A phenylalanine on a β-strand formed the centre of the site on the target, an AMP-activated protein kinase glycogen-binding domain-containing protein from Neocallimastigaceae. The structures and changes in binding described here were all computed, with none measured.

Target sequence: MPLNLVEHTITYSSASAKSVKLVGKFGNWTGCMDMKKEEGDGDDCMNYYHSKVFVPEGCTIKYKFFVNNKHWGFDPYIESTIDDDGFRVNITQVSSDTEESDAD

Starting 70-residue minibinder: SDEDDYYLFFVPNEKSNDFYSVGIGEKGASQYLREEYSKKELKEIRKYLEKNAPKRVRDKALKEIDEALQ

Predicted starting complex, target first:
Amino acid sequence: MPLNLVEHTITYSSASAKSVKLVGKFGNWTGCMDMKKEEGDGDDCMNYYHSKVFVPEGCTIKYKFFVNNKHWGFDPYIESTIDDDGFRVNITQVSSDTEESDAD
Amino acid sequence: SDEDDYYLFFVPNEKSNDFYSVGIGEKGASQYLREEYSKKELKEIRKYLEKNAPKRVRDKALKEIDEALQ
């Protein structure tokens, strides 16, 4: 049965990123979107990007980033794995609830 | 609101252990969807989102998929 989609925020940070596209896992890794750059405190700081995504509750998603329209990458501060094509991508299990069972 | 109105939906694909990756709200989204998915896949994605997408984003997502089906 289909599950409700829940909102999750994916972030990416890099000192050198001028643009970032988020790409979810599907066949040839299509379905990208430009990530929104957060305004920072100055040019010496990390650049932070975020995107809102909708994911079935309790599911695991794989995703990667296309940086500066040149390079594929992953965020090393987020769990990662090797995909079917042998590339390192980020992986996240999305959960909206930390308690599911009866206390007894 | 004044926030960006584009989203990426991860829709389960029954034929694989992966998701359809469905970008909605950016200019050209309907053309992208038409190029990347068959009409059968778009109808499957639409059915899933109609039932499971949060109400605040559902109508926009369905409108763009319907545009892609044209």
């Amino acid at each position: 049965m289909p599950l409700n989609l829940v909102e999750h925020t994916i972030t990416y940070s890099s000192a050198s990123a001028k643009s970032v596209k988020l790409v979810g896992k599907f066949g040839n890794w299509t379905g990208c979107m430009d990530m929104k750059k957060e305004e920072g405190d100055g040019d010496d700081c990390m650049n932070y990007y975020h995107s809102k995504v909708f994911v079935p509750e309790g599911c695991t998603i794989k995703y990667k980033f296309f940086v500066n329209n040149k390079h594929w990458g992953f965020d090393p501060y987020i769990e990662s794995t090797i995909d079917d094509d042998g590339f390192r991508v980020n992986i996240t299990q999305v959960s909206s609830d930390t308690e599911e069972s009866d206390a007894d | 609101s004044d926030e960006d109105d584009y989203y990426l939906f991860f829709v389960p694909n029954e034929k694989s252990n992966d998701f359809y990756s469905v970008g909605i709200g950016e200019k050209g989204a309907s053309q992208y969807l038409r190029e990347e998915y068959s009409k059968k896949e778009l109808k499957e994605i639409r059915k899933y989102l109609e039932k499971n997408a949060p109400k605040r984003v559902r109508d926009k997502a369905l409108k763009e998929i319907d545009e892609a089906l044209q």

The binder's first strand paired with that phenylalanine, target F54, through backbone hydrogen bonds from L8 and F10, while binder Y7, F9, P54 and V57 gathered around it. Each candidate was made from the best design so far, called the reference. Below, residues belong to the binder unless marked as the target's.

## Candidate 1

Y7F+F9M+S21V came out ahead in the prediction and became the reference. In the first strand, F7 added target K52 to its contact with target F54, while M9 kept target F54 but lost target L5. In the second strand, V21 rested on target G31, which serine had only grazed. D4 also gained a salt bridge to target K52. No single swap could be credited.

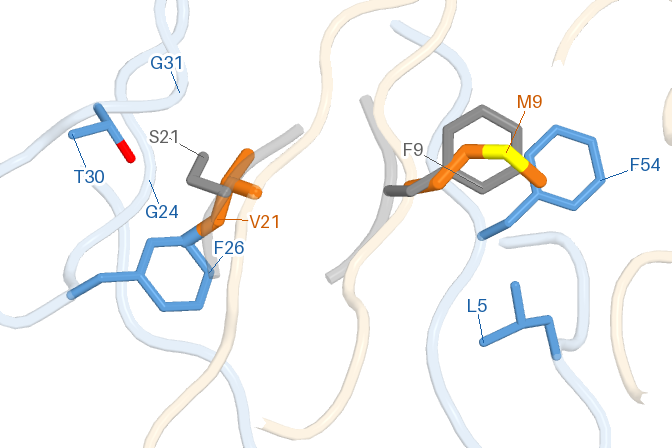
S21V and F9M near target L5, G31 and F54, with old side chains gray, new ones orange and target residues blue. Each close-up shows one of several predicted models, with close polar atoms joined by dashes; the description keeps to bonds found in a majority of the models.

## Candidate 2

D4R+P12M+F19Q+N52L was predicted to be very harmful, leaving no reliable binding pose. Arginine probably repelled target K52, the aspartate's former partner, and polar glutamine may have suited target F26, P56 and C59 less well than phenylalanine.

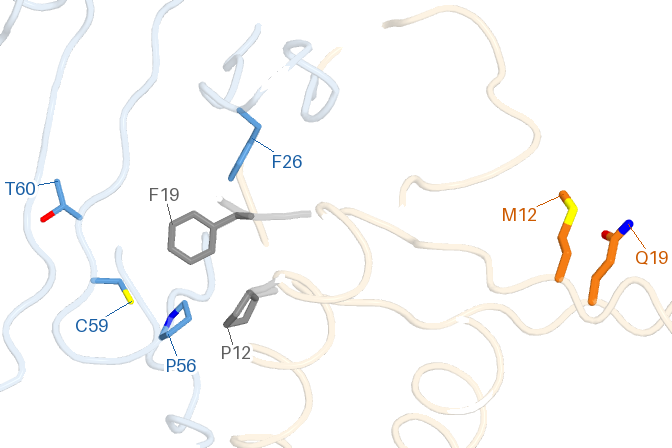
F19Q and P12M, laid onto the reference pose, near target F26, P56 and C59.

## Candidate 3

Y6W+L8Y+F19I+L49F fell far behind in the prediction and could not be placed with confidence. L8 had fitted against target L22, M33 and V53, where tyrosine may have crowded the paired strands, although any of the swaps could have contributed.

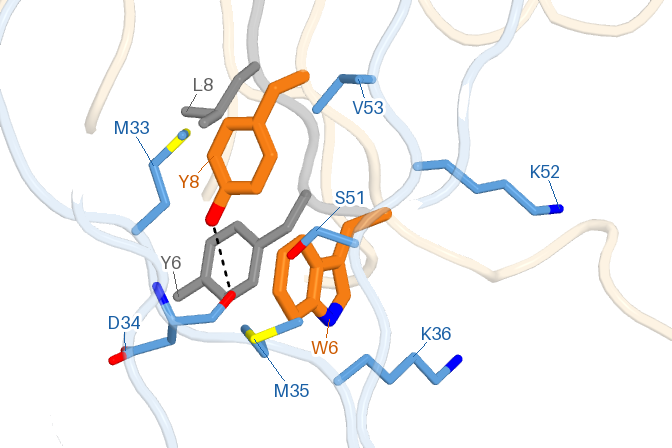
L8Y and Y6W near target M33, K36 and V53.

## Candidate 4

D2S+E3Y+L8T+S16T was expected to help, and all four swaps were carried forward. Y3 lay against target H50 and K52, whereas glutamate had made no lasting contact. T8 gave up leucine's hydrophobic packing but kept the backbone bonds to target K52 and F54. The binder shifted, bringing M9 to target L5, F10 to target W29 and N17 into a backbone hydrogen bond with target N28. Positions 2 and 16 had no stable partner before or after.

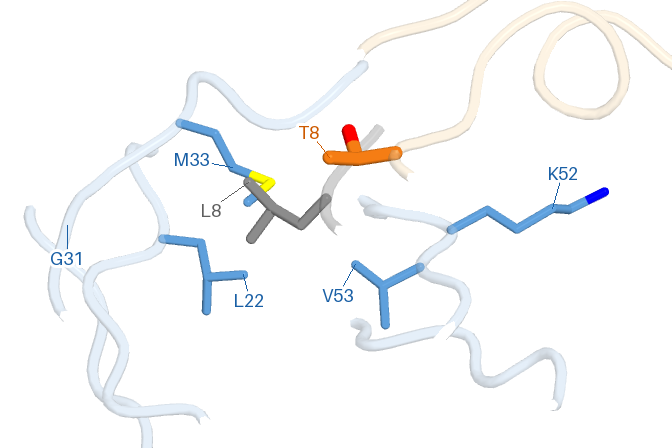
L8T near target L22, M33, K52 and V53.

## Candidate 5

Y6W+F7V+N52W was expected to hurt badly. In the second helix, W52 added packing against target L3 and N4. However, position 6 left target K36, and valine offered target K52 and F54 less surface than phenylalanine, losses that may have outweighed the gain.

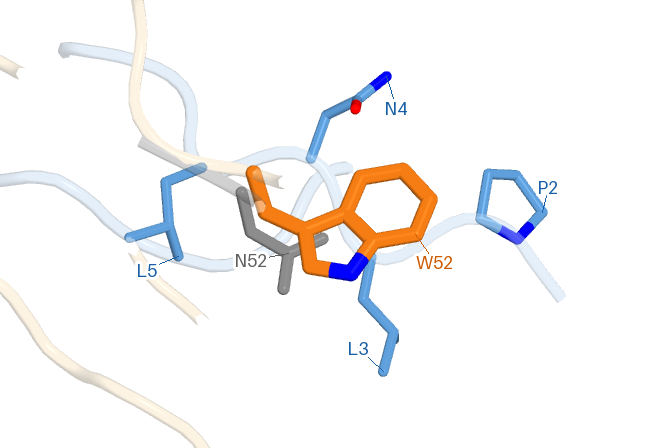
N52W beside target P2, L3, N4 and L5.

## Candidate 6

The prediction put D4N+T8S+F19M+R56E far behind. Two salt bridges disappeared, from D4 to target K52 and from R56 to target E7. In a shifted pose, M19 traded target F26 for target C59 and I61, and F10 lost target W29. S8 kept its backbone bonds, so strand pairing alone seemed insufficient.

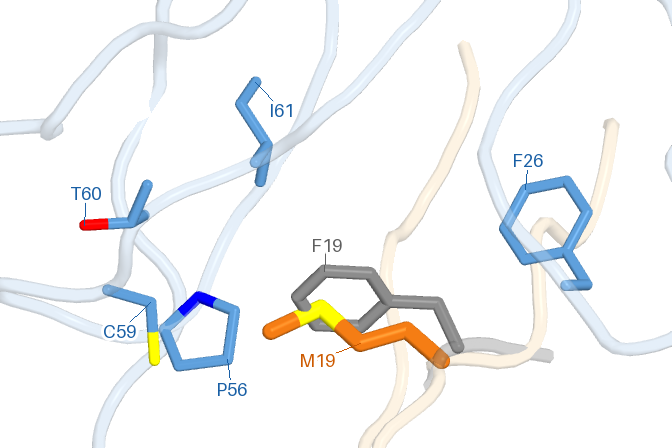
F19M near target F26, P56, C59 and I61, with the old binder laid onto the new pose.

## Candidate 7

Y6S+F7V+K55H+R56H was predicted to do considerable harm. The smaller S6 and V7 no longer reached target K36 and K52, respectively. Histidine, shorter than arginine and mostly uncharged, lost the salt bridge to target E7. The pose moved, and a new bridge from D5 to target K36 apparently did not compensate.

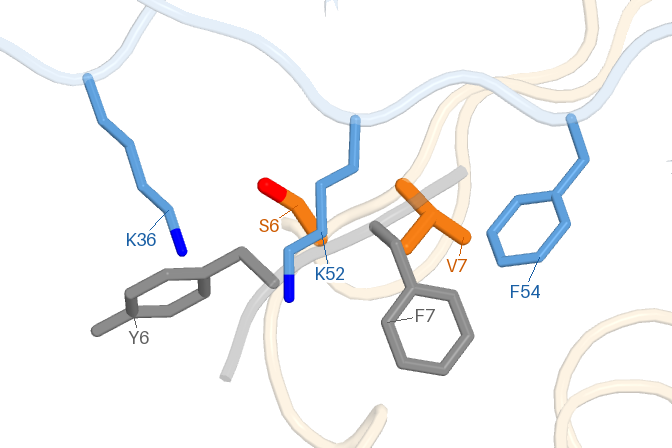
F7V and Y6S near target K36, K52 and F54.

## Candidate 8

D18W alone came out far behind in the prediction. This loop aspartate had touched target N28 and W29 and hydrogen-bonded to the latter's backbone. Tryptophan settled on target F26 and G27 instead, the binder shifted, and N17 lost its bond to target N28. The bulky ring probably displaced the loop.

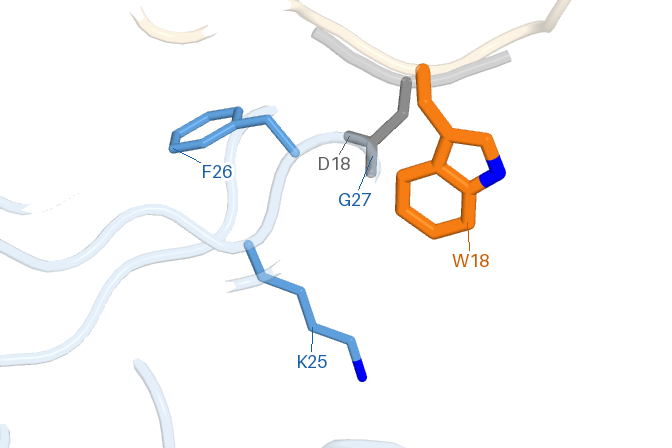
D18W near target K25, F26 and G27, with the old binder laid onto the new pose.

## Candidate 9

T8V was predicted to be very harmful, although it merely replaced a hydroxyl with a methyl group. Valine gained contact with target M33 but lost the backbone bond to target K52. F10 parted from target W29, and N17 from target N28. A more hydrophobic side chain here may have seated the strand differently.

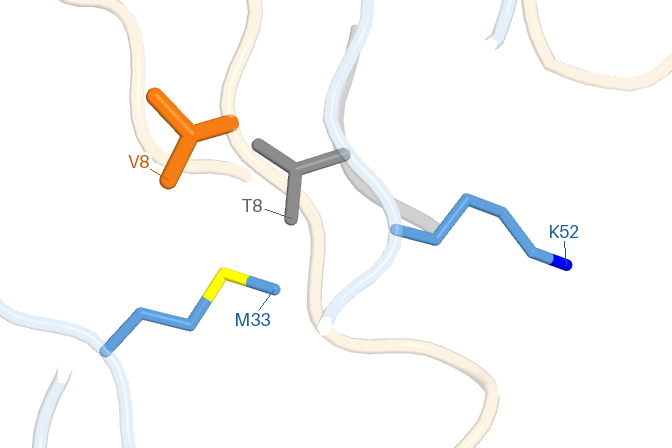
T8V beside target M33 and K52.

## Candidate 10

T8I+F10I+E26D+Y48F was expected to hurt severely, and no dependable pose emerged. The swaps removed the F10 ring from among target F26, W29, V53 and V55, as well as the Y48 hydroxyl that presumably bonded to the backbone of target L3. Isoleucine at position 8 may also have behaved like valine.

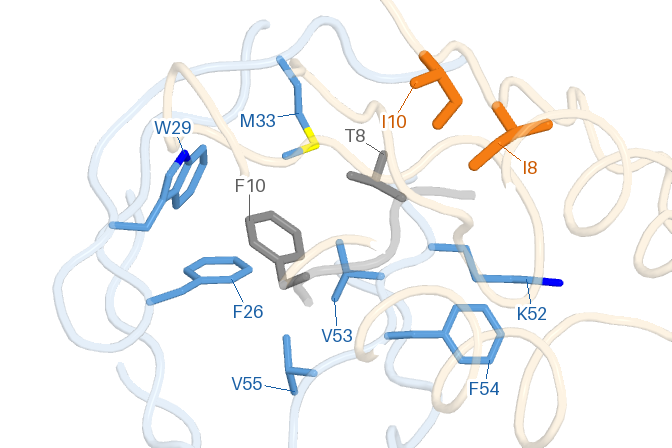
F10I and T8I, laid onto the reference pose, near target F26, W29, M33 and V53.

## Candidate 11

Y3W+T8E+F10W+P12W trailed far behind in the prediction, with its placement uncertain. Three tryptophans added bulk at existing contacts, and glutamate brought charge to the paired strand. Either crowding or buried charge was a plausible cause.

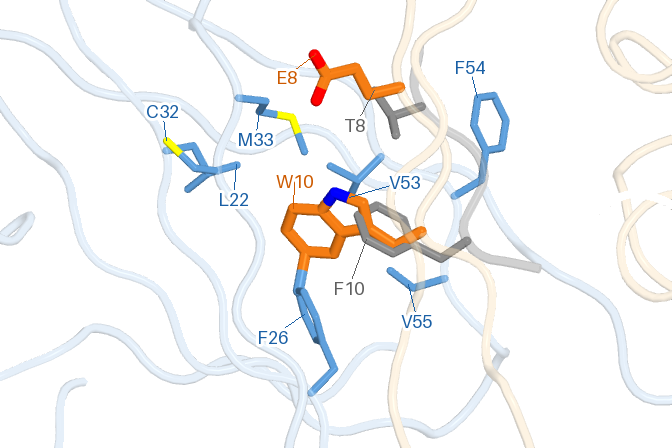
F10W and T8E near target L22, F26, M33 and V53.

## Candidate 12

Y3T was predicted to be harmful. Threonine made a backbone hydrogen bond to target K52 but lacked the ring that had covered target H50 and K52. Farther away, D18 lost its contacts with target N28 and the backbone of target W29. The smaller side chain may have supported the pose less well.

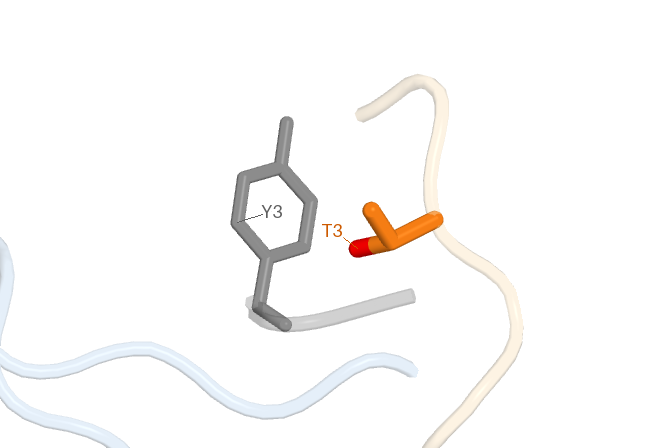
Y3T, with the old binder laid onto the new pose and no target residue near enough to draw.

## Candidate 13

T8A came out behind in the prediction. Alanine kept both backbone bonds and touched target M33, but M9 lost target L5, F10 lost target W29 and N17 lost target N28. The resemblance to valine suggested that threonine mattered through how it positioned the rest of the interface.

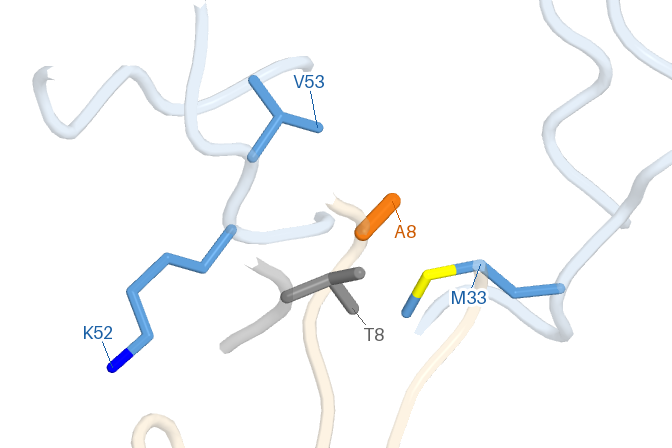
T8A near target M33, K52 and V53.

## Candidate 14

D4R+D18I+K51S+V57S was expected to hurt greatly and gave no trustworthy pose. Charge reversal beside target K52 was again a suspect. Isoleucine also lacked aspartate's hydrogen-bonding side chain near target W29, and serine offered target F54 less hydrophobic surface than valine.

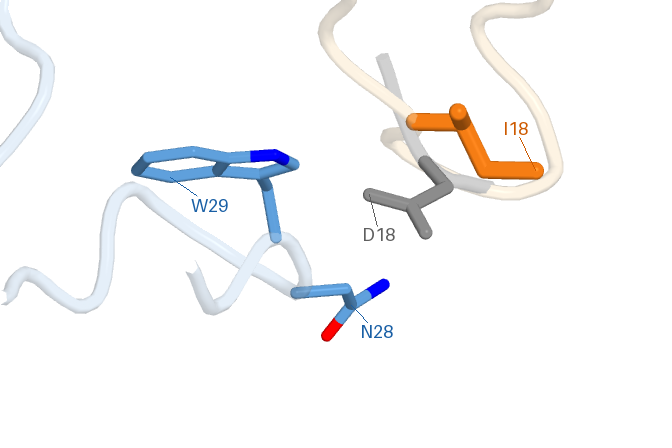
D18I, laid onto the reference pose, beside target N28 and W29.

## Candidate 15

F19L was predicted to be helpful and became the reference. Leucine kept contact with target F26 and exchanged target P56 for target W29, perhaps because a smaller, branched side chain fitted better against the two rings. D18 lost the same contacts as in candidate 12, so these were apparently dispensable.

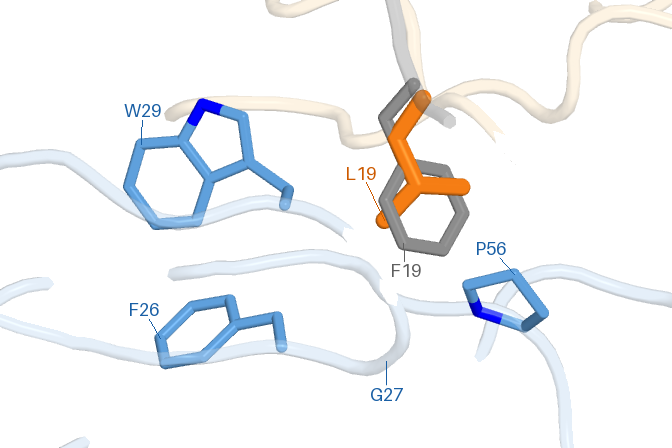
F19L near target F26, G27, W29 and P56.

## Candidate 16

Y3Q+T8Y+Y48E+P54V landed far behind in the prediction, without a credible pose. Tyrosine may have overfilled position 8, while glutamate replaced a ring that had rested on hydrophobic target L5. The individual effects could not be separated.

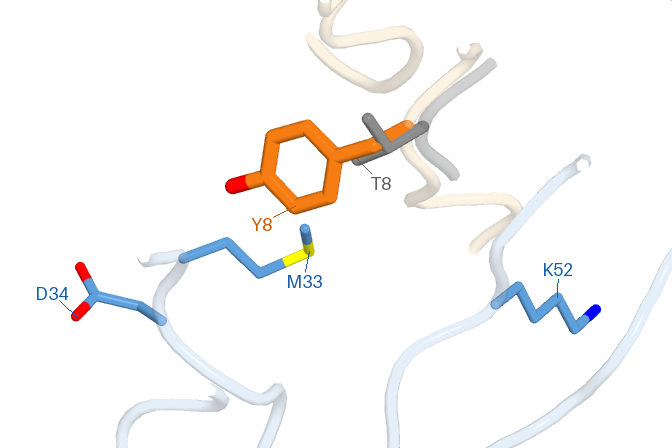
T8Y near target M33, D34 and K52.

## The resulting design

Candidate 15 was the best overall, far ahead of the start in the prediction and with a confidently modelled interface. It carried D2S+E3Y+Y7F+L8T+F9M+S16T+F19L+S21V.

Final sequence: SSYDDYFTMFVPNEKTNDLYVVGIGEKGASQYLREEYSKKELKEIRKYLEKNAPKRVRDKALKEIDEALQ

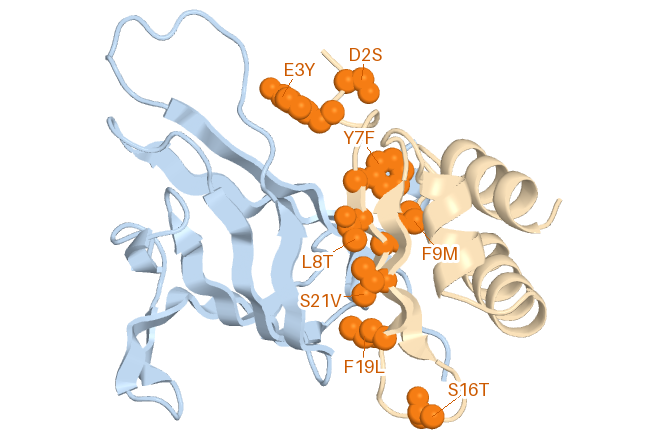
The whole final complex, with the target pale blue, the binder pale orange and side chains that differ from the start as orange spheres.

The predictions favored a binder that paired with the backbone of target K52 and F54 through positions 8 and 10, and surrounded target F54 with nonpolar side chains at 7, 9, 54 and 57. F10, L19 and V21 formed a second hydrophobic cluster at target W29, while Y48 and N52 hydrogen-bonded to target L3 and L5.

Single swaps gave the clearest preferences: tyrosine over threonine at 3, threonine over valine or alanine at 8, aspartate over tryptophan at 18, and leucine over phenylalanine at 19. Combined swaps suggested, less firmly, keeping an acid at 4 for target K52 and arginine at 56 for target E7. The predictions disfavored designs that broke those charge pairs, replaced F10, added bulk at 18, or exchanged T8 for a large or purely hydrophobic side chain.